# Nanobody mutations at a helical surface of a bacterial lysozyme

The target is a bacterial lysozyme, and the binder is a nanobody (VHH). The site is a mostly helical surface with some loop residues, mixing hydrophobic and charged side chains. All structures and outcomes here are model predictions, not experimental measurements.

Target sequence: MVQPMPQKVYDAVVSFAFNVGTGNACSSTLVKLLNQRRWADACHQLPRWVYVKGVFNQGLDNRRAREMAWCLKGA

Starting nanobody: EVQLLESGGGLVQPGGSLRLSCAASGFTFSHKFMSWVRQAPGKGPEWVSGIWSNGGLTYYADSVKGRFTISRDNSKNTLYLQMNSLRAEDTAVYYCARPSPSPYSDWPWYRGQGTLVTVSS

Structure prediction before any mutation:
Amino acid sequence: MVQPMPQKVYDAVVSFAFNVGTGNACSSTLVKLLNQRRWADACHQLPRWVYVKGVFNQGLDNRRAREMAWCLKGA
Amino acid sequence: EVQLLESGGGLVQPGGSLRLSCAASGFTFSHKFMSWVRQAPGKGPEWVSGIWSNGGLTYYADSVKGRFTISRDNSKNTLYLQMNSLRAEDTAVYYCARPSPSPYSDWPWYRGQGTLVTVSS
Repeated sequence: MVQPMPQKVYDAVVSFAFNVGTGNACSSTLVKLLNQRRWADACHQLPRWVYVKGVFNQGLDNRRAREMAWCLKGA
Repeated sequence: EVQLLESGGGLVQPGGSLRLSCAASGFTFSHKFMSWVRQAPGKGPEWVSGIWSNGGLTYYADSVKGRFTISRDNSKNTLYLQMNSLRAEDTAVYYCARPSPSPYSDWPWYRGQGTLVTVSS
């Protein structure tokens, strides 16, 4: 049985990809895990995306937190 | 150098409680999402719980929801896991973990040496 991506996971990933750019998202470990249908593991990649040019960014941290919360509800 | 040192493990009967601690150094602890990951004998690593840098938002695997509580004290660079109502299946080495800074690497977590929790009659 092929299991489609849960809607909440999809919504979180779209928000993430829009924010970081589709090129950066597509090459990420997060998307590799999505391709393996490892939804929860993919959600747990979001805390790695809280830096701008190597410097911690509180705004990104807050955004990733919301995205991860939504993602995990669907995973 | 990043260091994570877990402590507080031990032998406990089913239904019992333990509190794990993780002392962190070598990085800005208050900026990092922190996790507990466990590895039971013969199994792969399992994510248990996570807590965001401000301490206000926490996450739990379904297997531990309602029984485990993650917390942090950023002033002491310390992560905690309160484990209640322990079951035999909770037996594992518990690791304190932080995300690897590179979102493109296959090595997503830095972790300590672990602390053994054995739940047995």

Numbering is sequential along each chain and follows no antibody scheme. In the starting design, CDR1 meets target Pro47, Tyr51, Phe56 and Met68, while CDR2 lies along the target helix from Asp61 to Leu72. CDR3 reaches target Ser27, Ser28, Thr29, Arg48 and Trp49. Each design mutates the current lead, initially the starting nanobody, and is compared with it.

## CDR3 around target Arg48 and Trp49

Pro99 to Asp together with Tyr104 to Gln is a predicted loss for binding. In the lead, binder Pro99 grazes target Pro47 and Arg48. Binder Tyr104 rests against target Ser27, Ser28 and Trp49, and its backbone hydrogen-bonds to target Thr29. The variant has no reliable pose, and the effects of the two mutations cannot be separated.

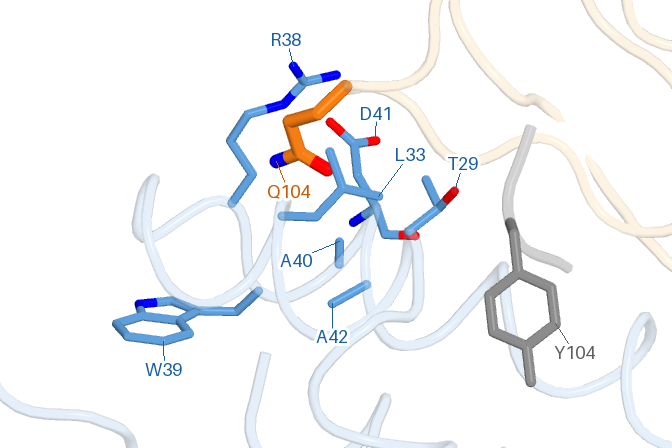
Tyr104 to Gln, overlaid on the earlier pose, with the old side chain gray, the new one orange and target residues, including Thr29, Leu33 and Trp39, blue. Here and below, any dashes link polar atoms that lie close in one sampled model; some don't hold up in repeat predictions, and the text doesn't count them.

The Trp109 to Asp variant shows improved predicted binding and becomes the current lead. The tryptophan only brushes target His44, whereas the aspartate forms a salt bridge with target Arg48. This charge pair appears to outweigh two lost hydrogen bonds, from the binder's Tyr104 backbone to target Thr29 and from binder Ser105 to target Arg48.

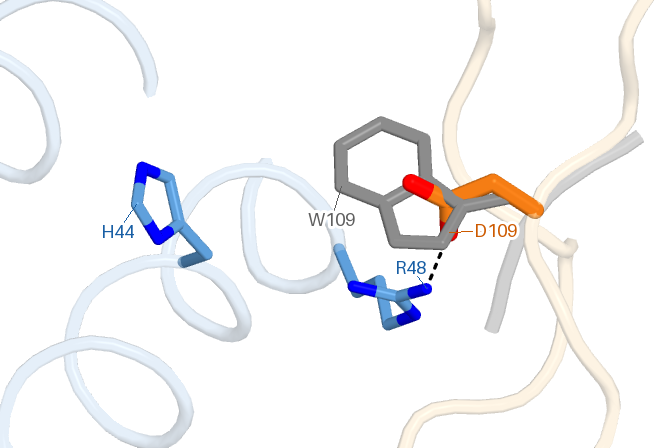
Trp109 to Asp, with target His44 and Arg48.

Pro99 to Asp combined with Tyr104 to Thr is expected to weaken binding greatly. In the current lead, binder Pro99 sits against target Arg48, and binder Tyr104 still covers target Ser27, Ser28 and Trp49. The variant cannot be placed with confidence, so this design alone does not show which mutation is responsible.

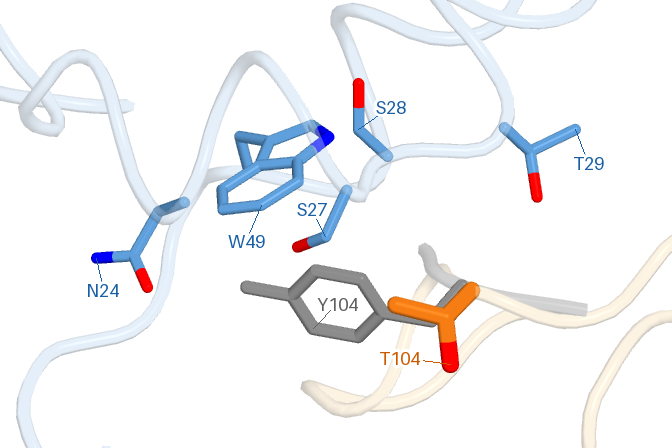
Tyr104 to Thr, with target Asn24, Ser27, Ser28, Thr29 and Trp49.

## CDR1 at target Phe56

His31 to Val is a modelled loss for binding. Both side chains contact target Phe56, and binder Pro103 gains a contact with target Arg48. A flat imidazole may suit the phenyl ring better than a branched valine does, but the contacts themselves do not explain the loss.

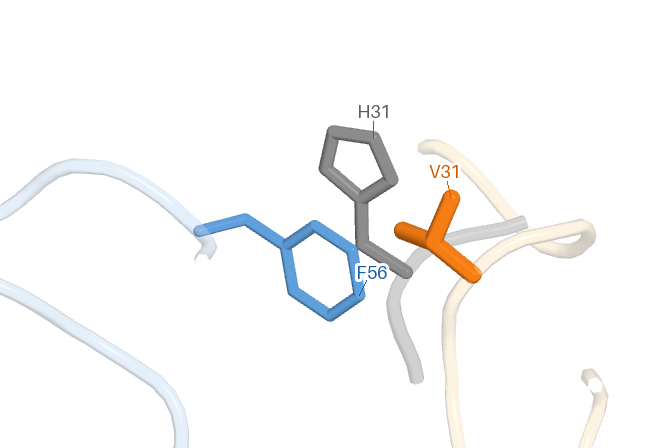
His31 to Val, with target Phe56.

## Polar contacts at target Asp61 and Thr29

The variant pairing Ser53 to Asp with Ser105 to Gly shows sharply reduced predicted binding. In the lead, CDR2 Ser53 hydrogen-bonds to target Asp61, and the backbone of CDR3 Ser105 bonds to target Thr29. No dependable pose emerges for the variant. Repulsion between neighbouring carboxylates and extra loop flexibility from glycine are both plausible causes, but neither is isolated.

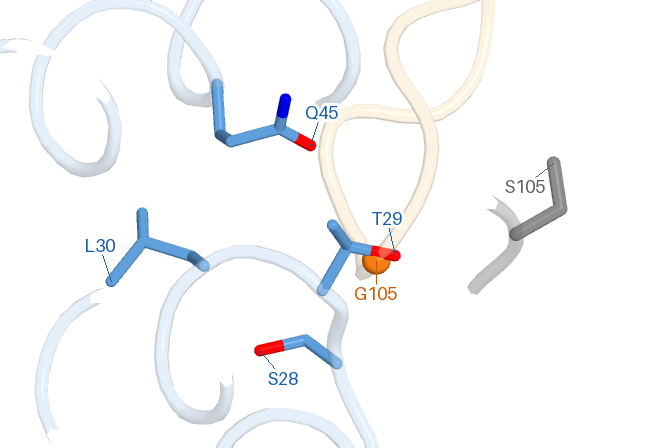
Ser105 to Gly, overlaid on the earlier pose, with target Ser28, Thr29, Leu30 and Gln45.

## CDR3 along target Ser27 to Lys32

Tyr104 to Thr alone is expected to weaken binding greatly. The tyrosine lies against target Ser27, Ser28 and Trp49, whereas the threonine design has no reliable placement. A short, branched side chain probably cannot replace the broad aromatic surface. This mutation could by itself account for the earlier loss in its pairing with Pro99 to Asp.

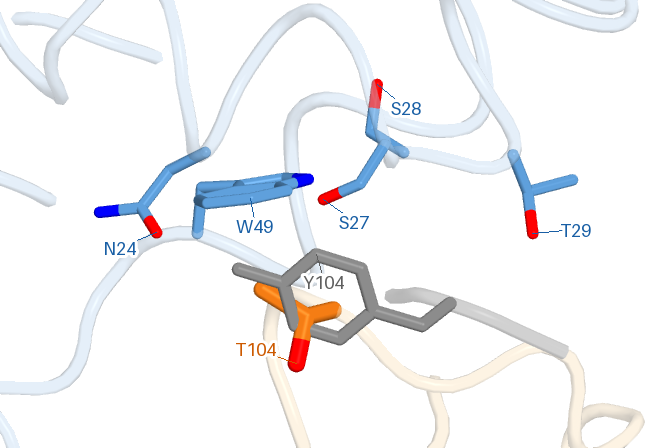
Tyr104 to Thr, beside target Ser27, Ser28 and Trp49.

Tyr104 to Asn is a predicted loss for binding. Asparagine keeps the contact with target Trp49 but gives up target Ser27 and Ser28. Binder Pro103 gains contact with target Arg48 while losing its backbone hydrogen bonds to target Thr29. The tyrosine ring may therefore both cover this patch and position the neighbouring backbone.

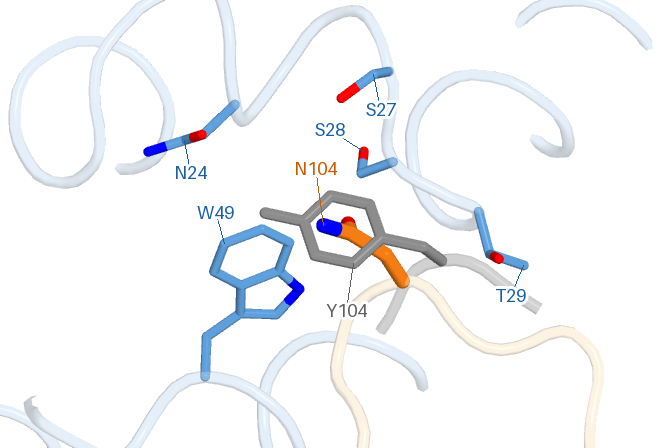
Tyr104 to Asn, with target Ser27, Ser28, Thr29 and Trp49.

The variant carrying Tyr104 to Thr and Asp109 to Glu shows much weaker computed binding. Its pose is too uncertain to tell whether the longer glutamate preserves the salt bridge to target Arg48. Replacing the tyrosine beside target Trp49 with threonine already causes a large loss, so little can be inferred about glutamate.

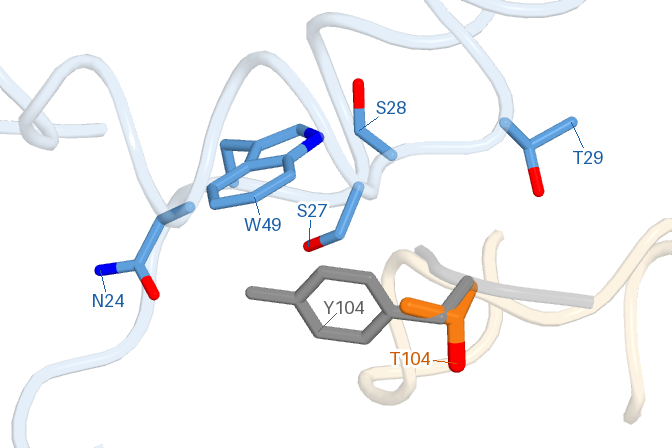
Tyr104 to Thr in the double variant, with target Ser27, Ser28, Thr29 and Trp49.

Asp106 to Gly is expected to weaken binding. The aspartate forms a salt bridge with target Lys32, while glycine makes only marginal contact with target Thr29. Losing the charge pair is the simplest explanation, and a looser CDR3 may add to the cost.

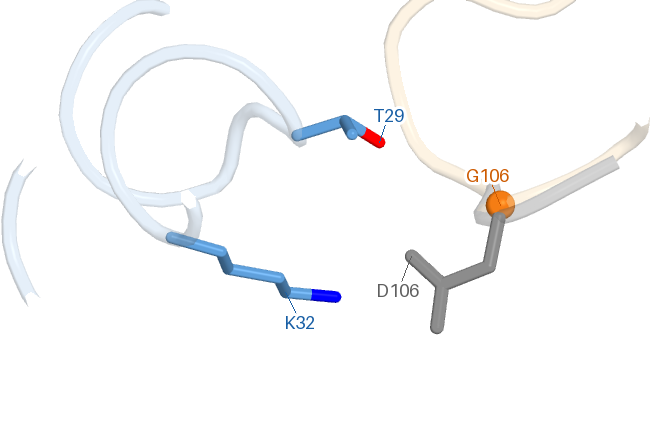
Asp106 to Gly, with target Thr29 and Lys32.

## CDR1 at target Pro47 and Met68

Phe33 to Tyr is a predicted gain for binding and joins Asp109 in the current lead. Both rings lie against target Pro47 and Met68, nonpolar partners well suited to an aromatic face. The added hydroxyl makes no identified hydrogen bond to the target, so the contacts leave the gain unexplained.

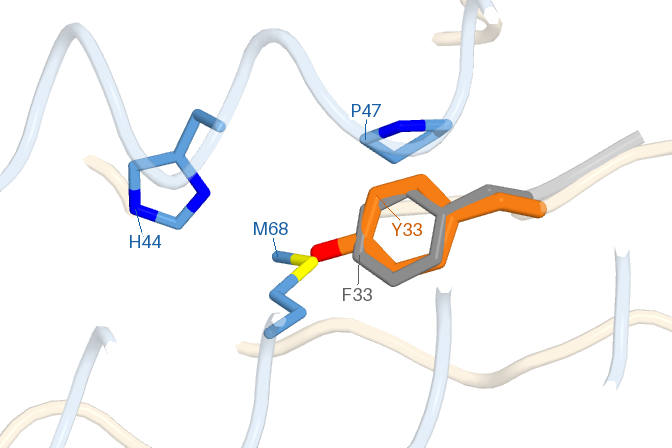
Phe33 to Tyr, with target His44, Pro47 and Met68.

## CDR3 charge near target Arg48

The Asp109 to Met variant shows greatly reduced predicted binding. The salt bridge to target Arg48 disappears, and methionine finds no stable target contact, although binder Ser105 regains its hydrogen bond to that arginine. As with the original tryptophan, a large nonpolar side chain seems to suit this position less well than aspartate.

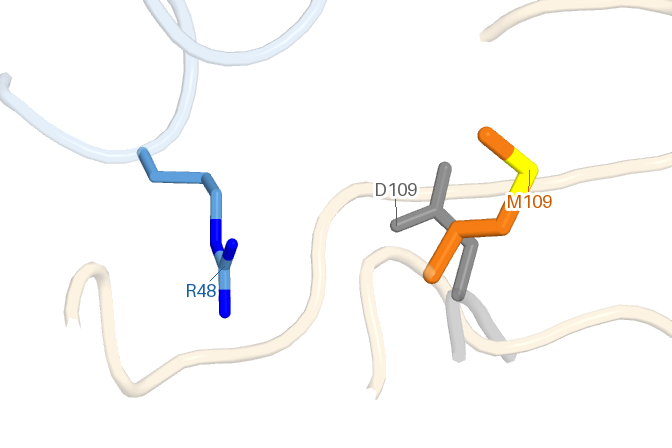
Asp109 to Met, with target Arg48.

Ser102 to Asp with Trp107 to Asp is expected to strengthen binding, and both enter the current lead. Each position hydrogen-bonds to target Arg48 through its backbone before and after the change. Binder Pro103 gains contact with that arginine and the binder's Tyr104 backbone regains its bond to target Thr29, but binder Asp109 loses its salt bridge. Extra negative charge may complement target Arg48 and Lys32 at a distance, although neither new aspartate forms a salt bridge and neither can be credited alone.

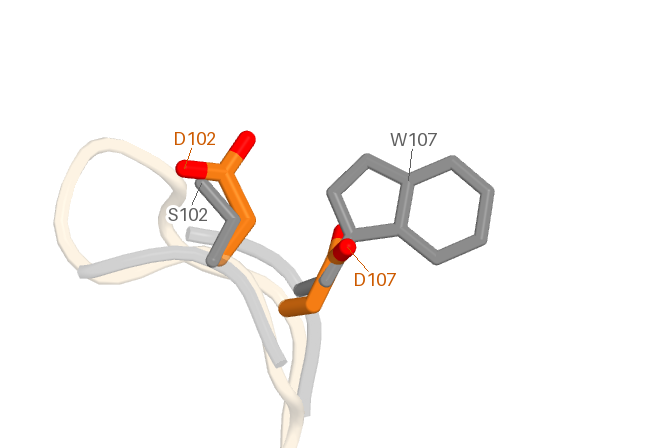
Ser102 to Asp and Trp107 to Asp, with no target residue near enough to be drawn.

## CDR2 along the helix around target Ala65

Tyr59 to Phe is a modelled gain for binding and is carried forward. Removing the hydroxyl costs a hydrogen bond to the backbone of target Ala65, but the ring stays against target Met68, Ala69 and Leu72. Binder Trp52 gains hydrogen bonds to the backbone and side chain of target Asp61. Meanwhile, binder Trp47 loses contact with target Leu72, binder Pro99 with target Pro47, and the binder's Tyr104 backbone with target Thr29. CDR2 may settle more favorably on the helix without the hydroxyl.

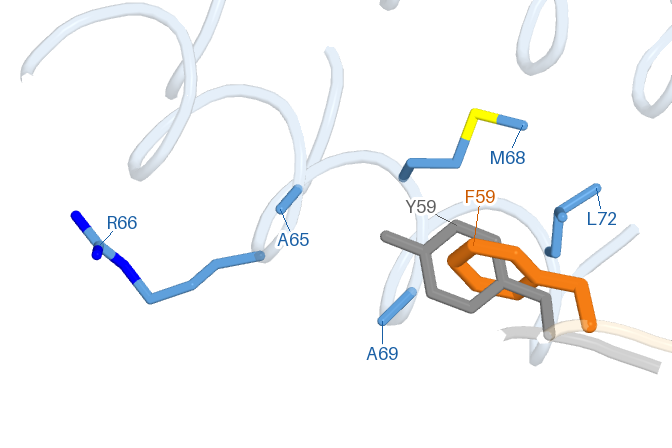
Tyr59 to Phe, with target Ala65, Met68, Ala69 and Leu72.

The Leu57 to Tyr variant shows essentially unchanged predicted binding, so the lead keeps leucine. Leucine touches target Ala65, and tyrosine extends that contact to target Arg66 and Ala69. The wider footprint brings no evident benefit, which suggests that this position tolerates extra bulk without needing it.

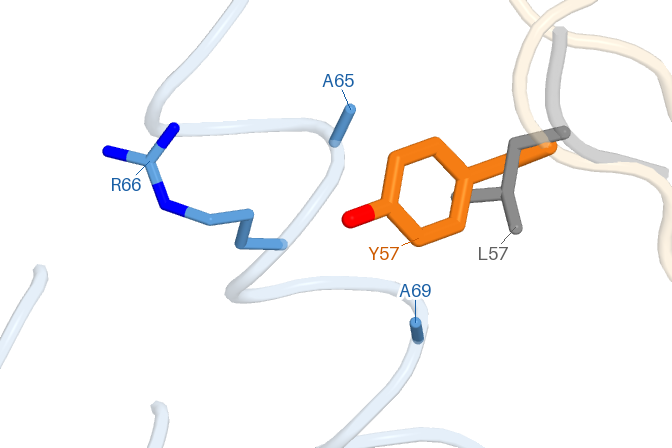
Leu57 to Tyr, with target Ala65, Arg66 and Ala69.

## CDR3 facing target Thr29 and Arg48

Pro99 to Met with Pro103 to Phe is expected to weaken binding greatly. Methionine makes fuller contact with target Pro47 and Arg48 than proline does, and phenylalanine touches target Arg48 as well as Trp49. However, the backbone hydrogen bonds from binder position 103 to target Thr29 vanish, as does the salt bridge from binder Asp106 to target Lys32. One or both prolines probably hold the loop in the shape these polar contacts require.

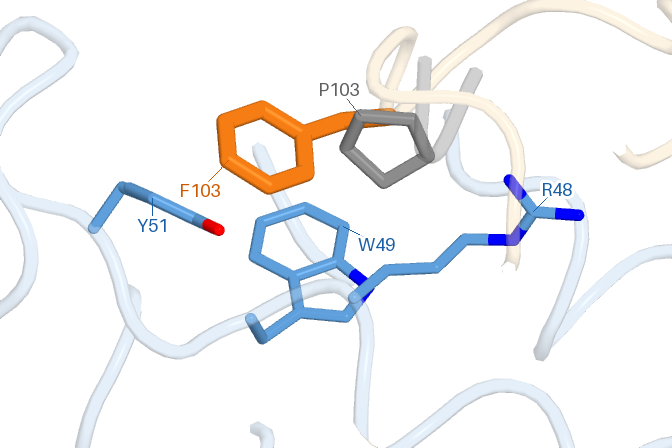
Pro103 to Phe, with target Arg48, Trp49 and Tyr51.

Asp109 to Ser is predicted to be neutral for binding, and the lead retains aspartate. Neither residue holds a steady target contact in this background, where the salt bridge to target Arg48 is already absent. The contrast with methionine may reflect both this changed setting and the small, polar nature of serine.

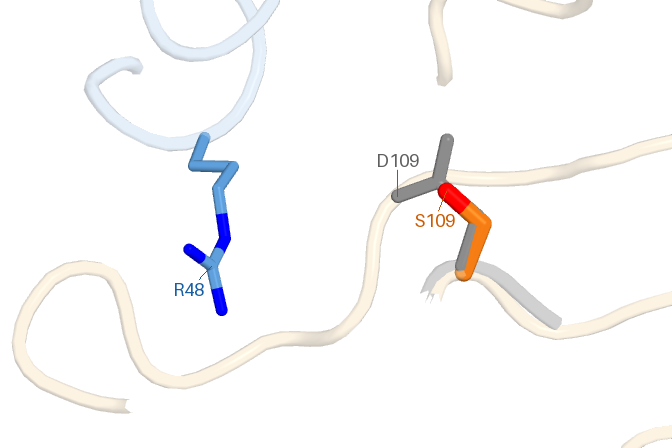
Asp109 to Ser, with target Arg48.

## The whole interface

The best design overall carries Phe33 to Tyr, Tyr59 to Phe, Ser102 to Asp, Trp107 to Asp and Trp109 to Asp. Its predicted binding is far better than that of the starting nanobody, and its interface is modelled with confidence.

Final nanobody: EVQLLESGGGLVQPGGSLRLSCAASGFTFSHKYMSWVRQAPGKGPEWVSGIWSNGGLTFYADSVKGRFTISRDNSKNTLYLQMNSLRAEDTAVYYCARPSPDPYSDDPDYRGQGTLVTVSS

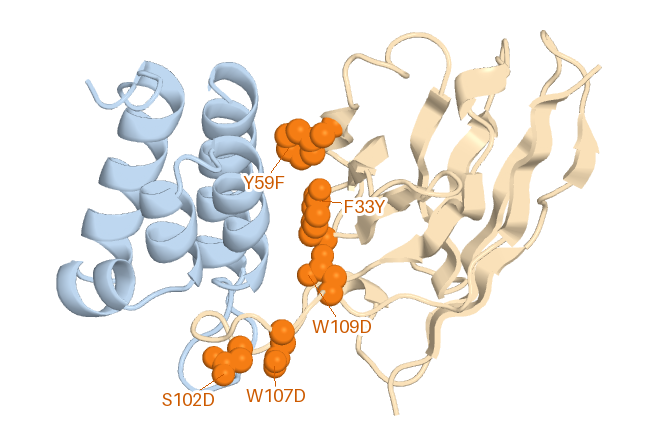
The final complex, with the target pale blue, the binder pale orange and the side chains that differ from the start as orange spheres.

The predictions favor aromatic side chains over the target's nonpolar patch. Binder Tyr33 and Trp52 cover target Pro47 and Met68, while binder Phe59 covers target Met68, Ala69 and Leu72. Tyrosine is preferred to phenylalanine at binder position 33, and the reverse holds at 59. Around this patch, binder Trp52 and Ser53 hydrogen-bond to target Asp61, binder Lys32 bonds to target Tyr51, and framework Trp47 meets target His44. Histidine is preferred to valine at binder position 31, while 57 accepts leucine or tyrosine.

In CDR3, the predictions favor an acidic loop whose backbone hydrogen-bonds to target Thr29 and Arg48, with binder Pro103 and Tyr104 against target Trp49 and binder Asp106 paired with target Lys32. Binder position 109 prefers aspartate to tryptophan or methionine, though serine serves equally well in the final background. The predictions disfavor smaller polar residues at binder position 104, glycine at 106, bulky replacements for both Pro99 and Pro103, and the pairing of Asp53 with Gly105.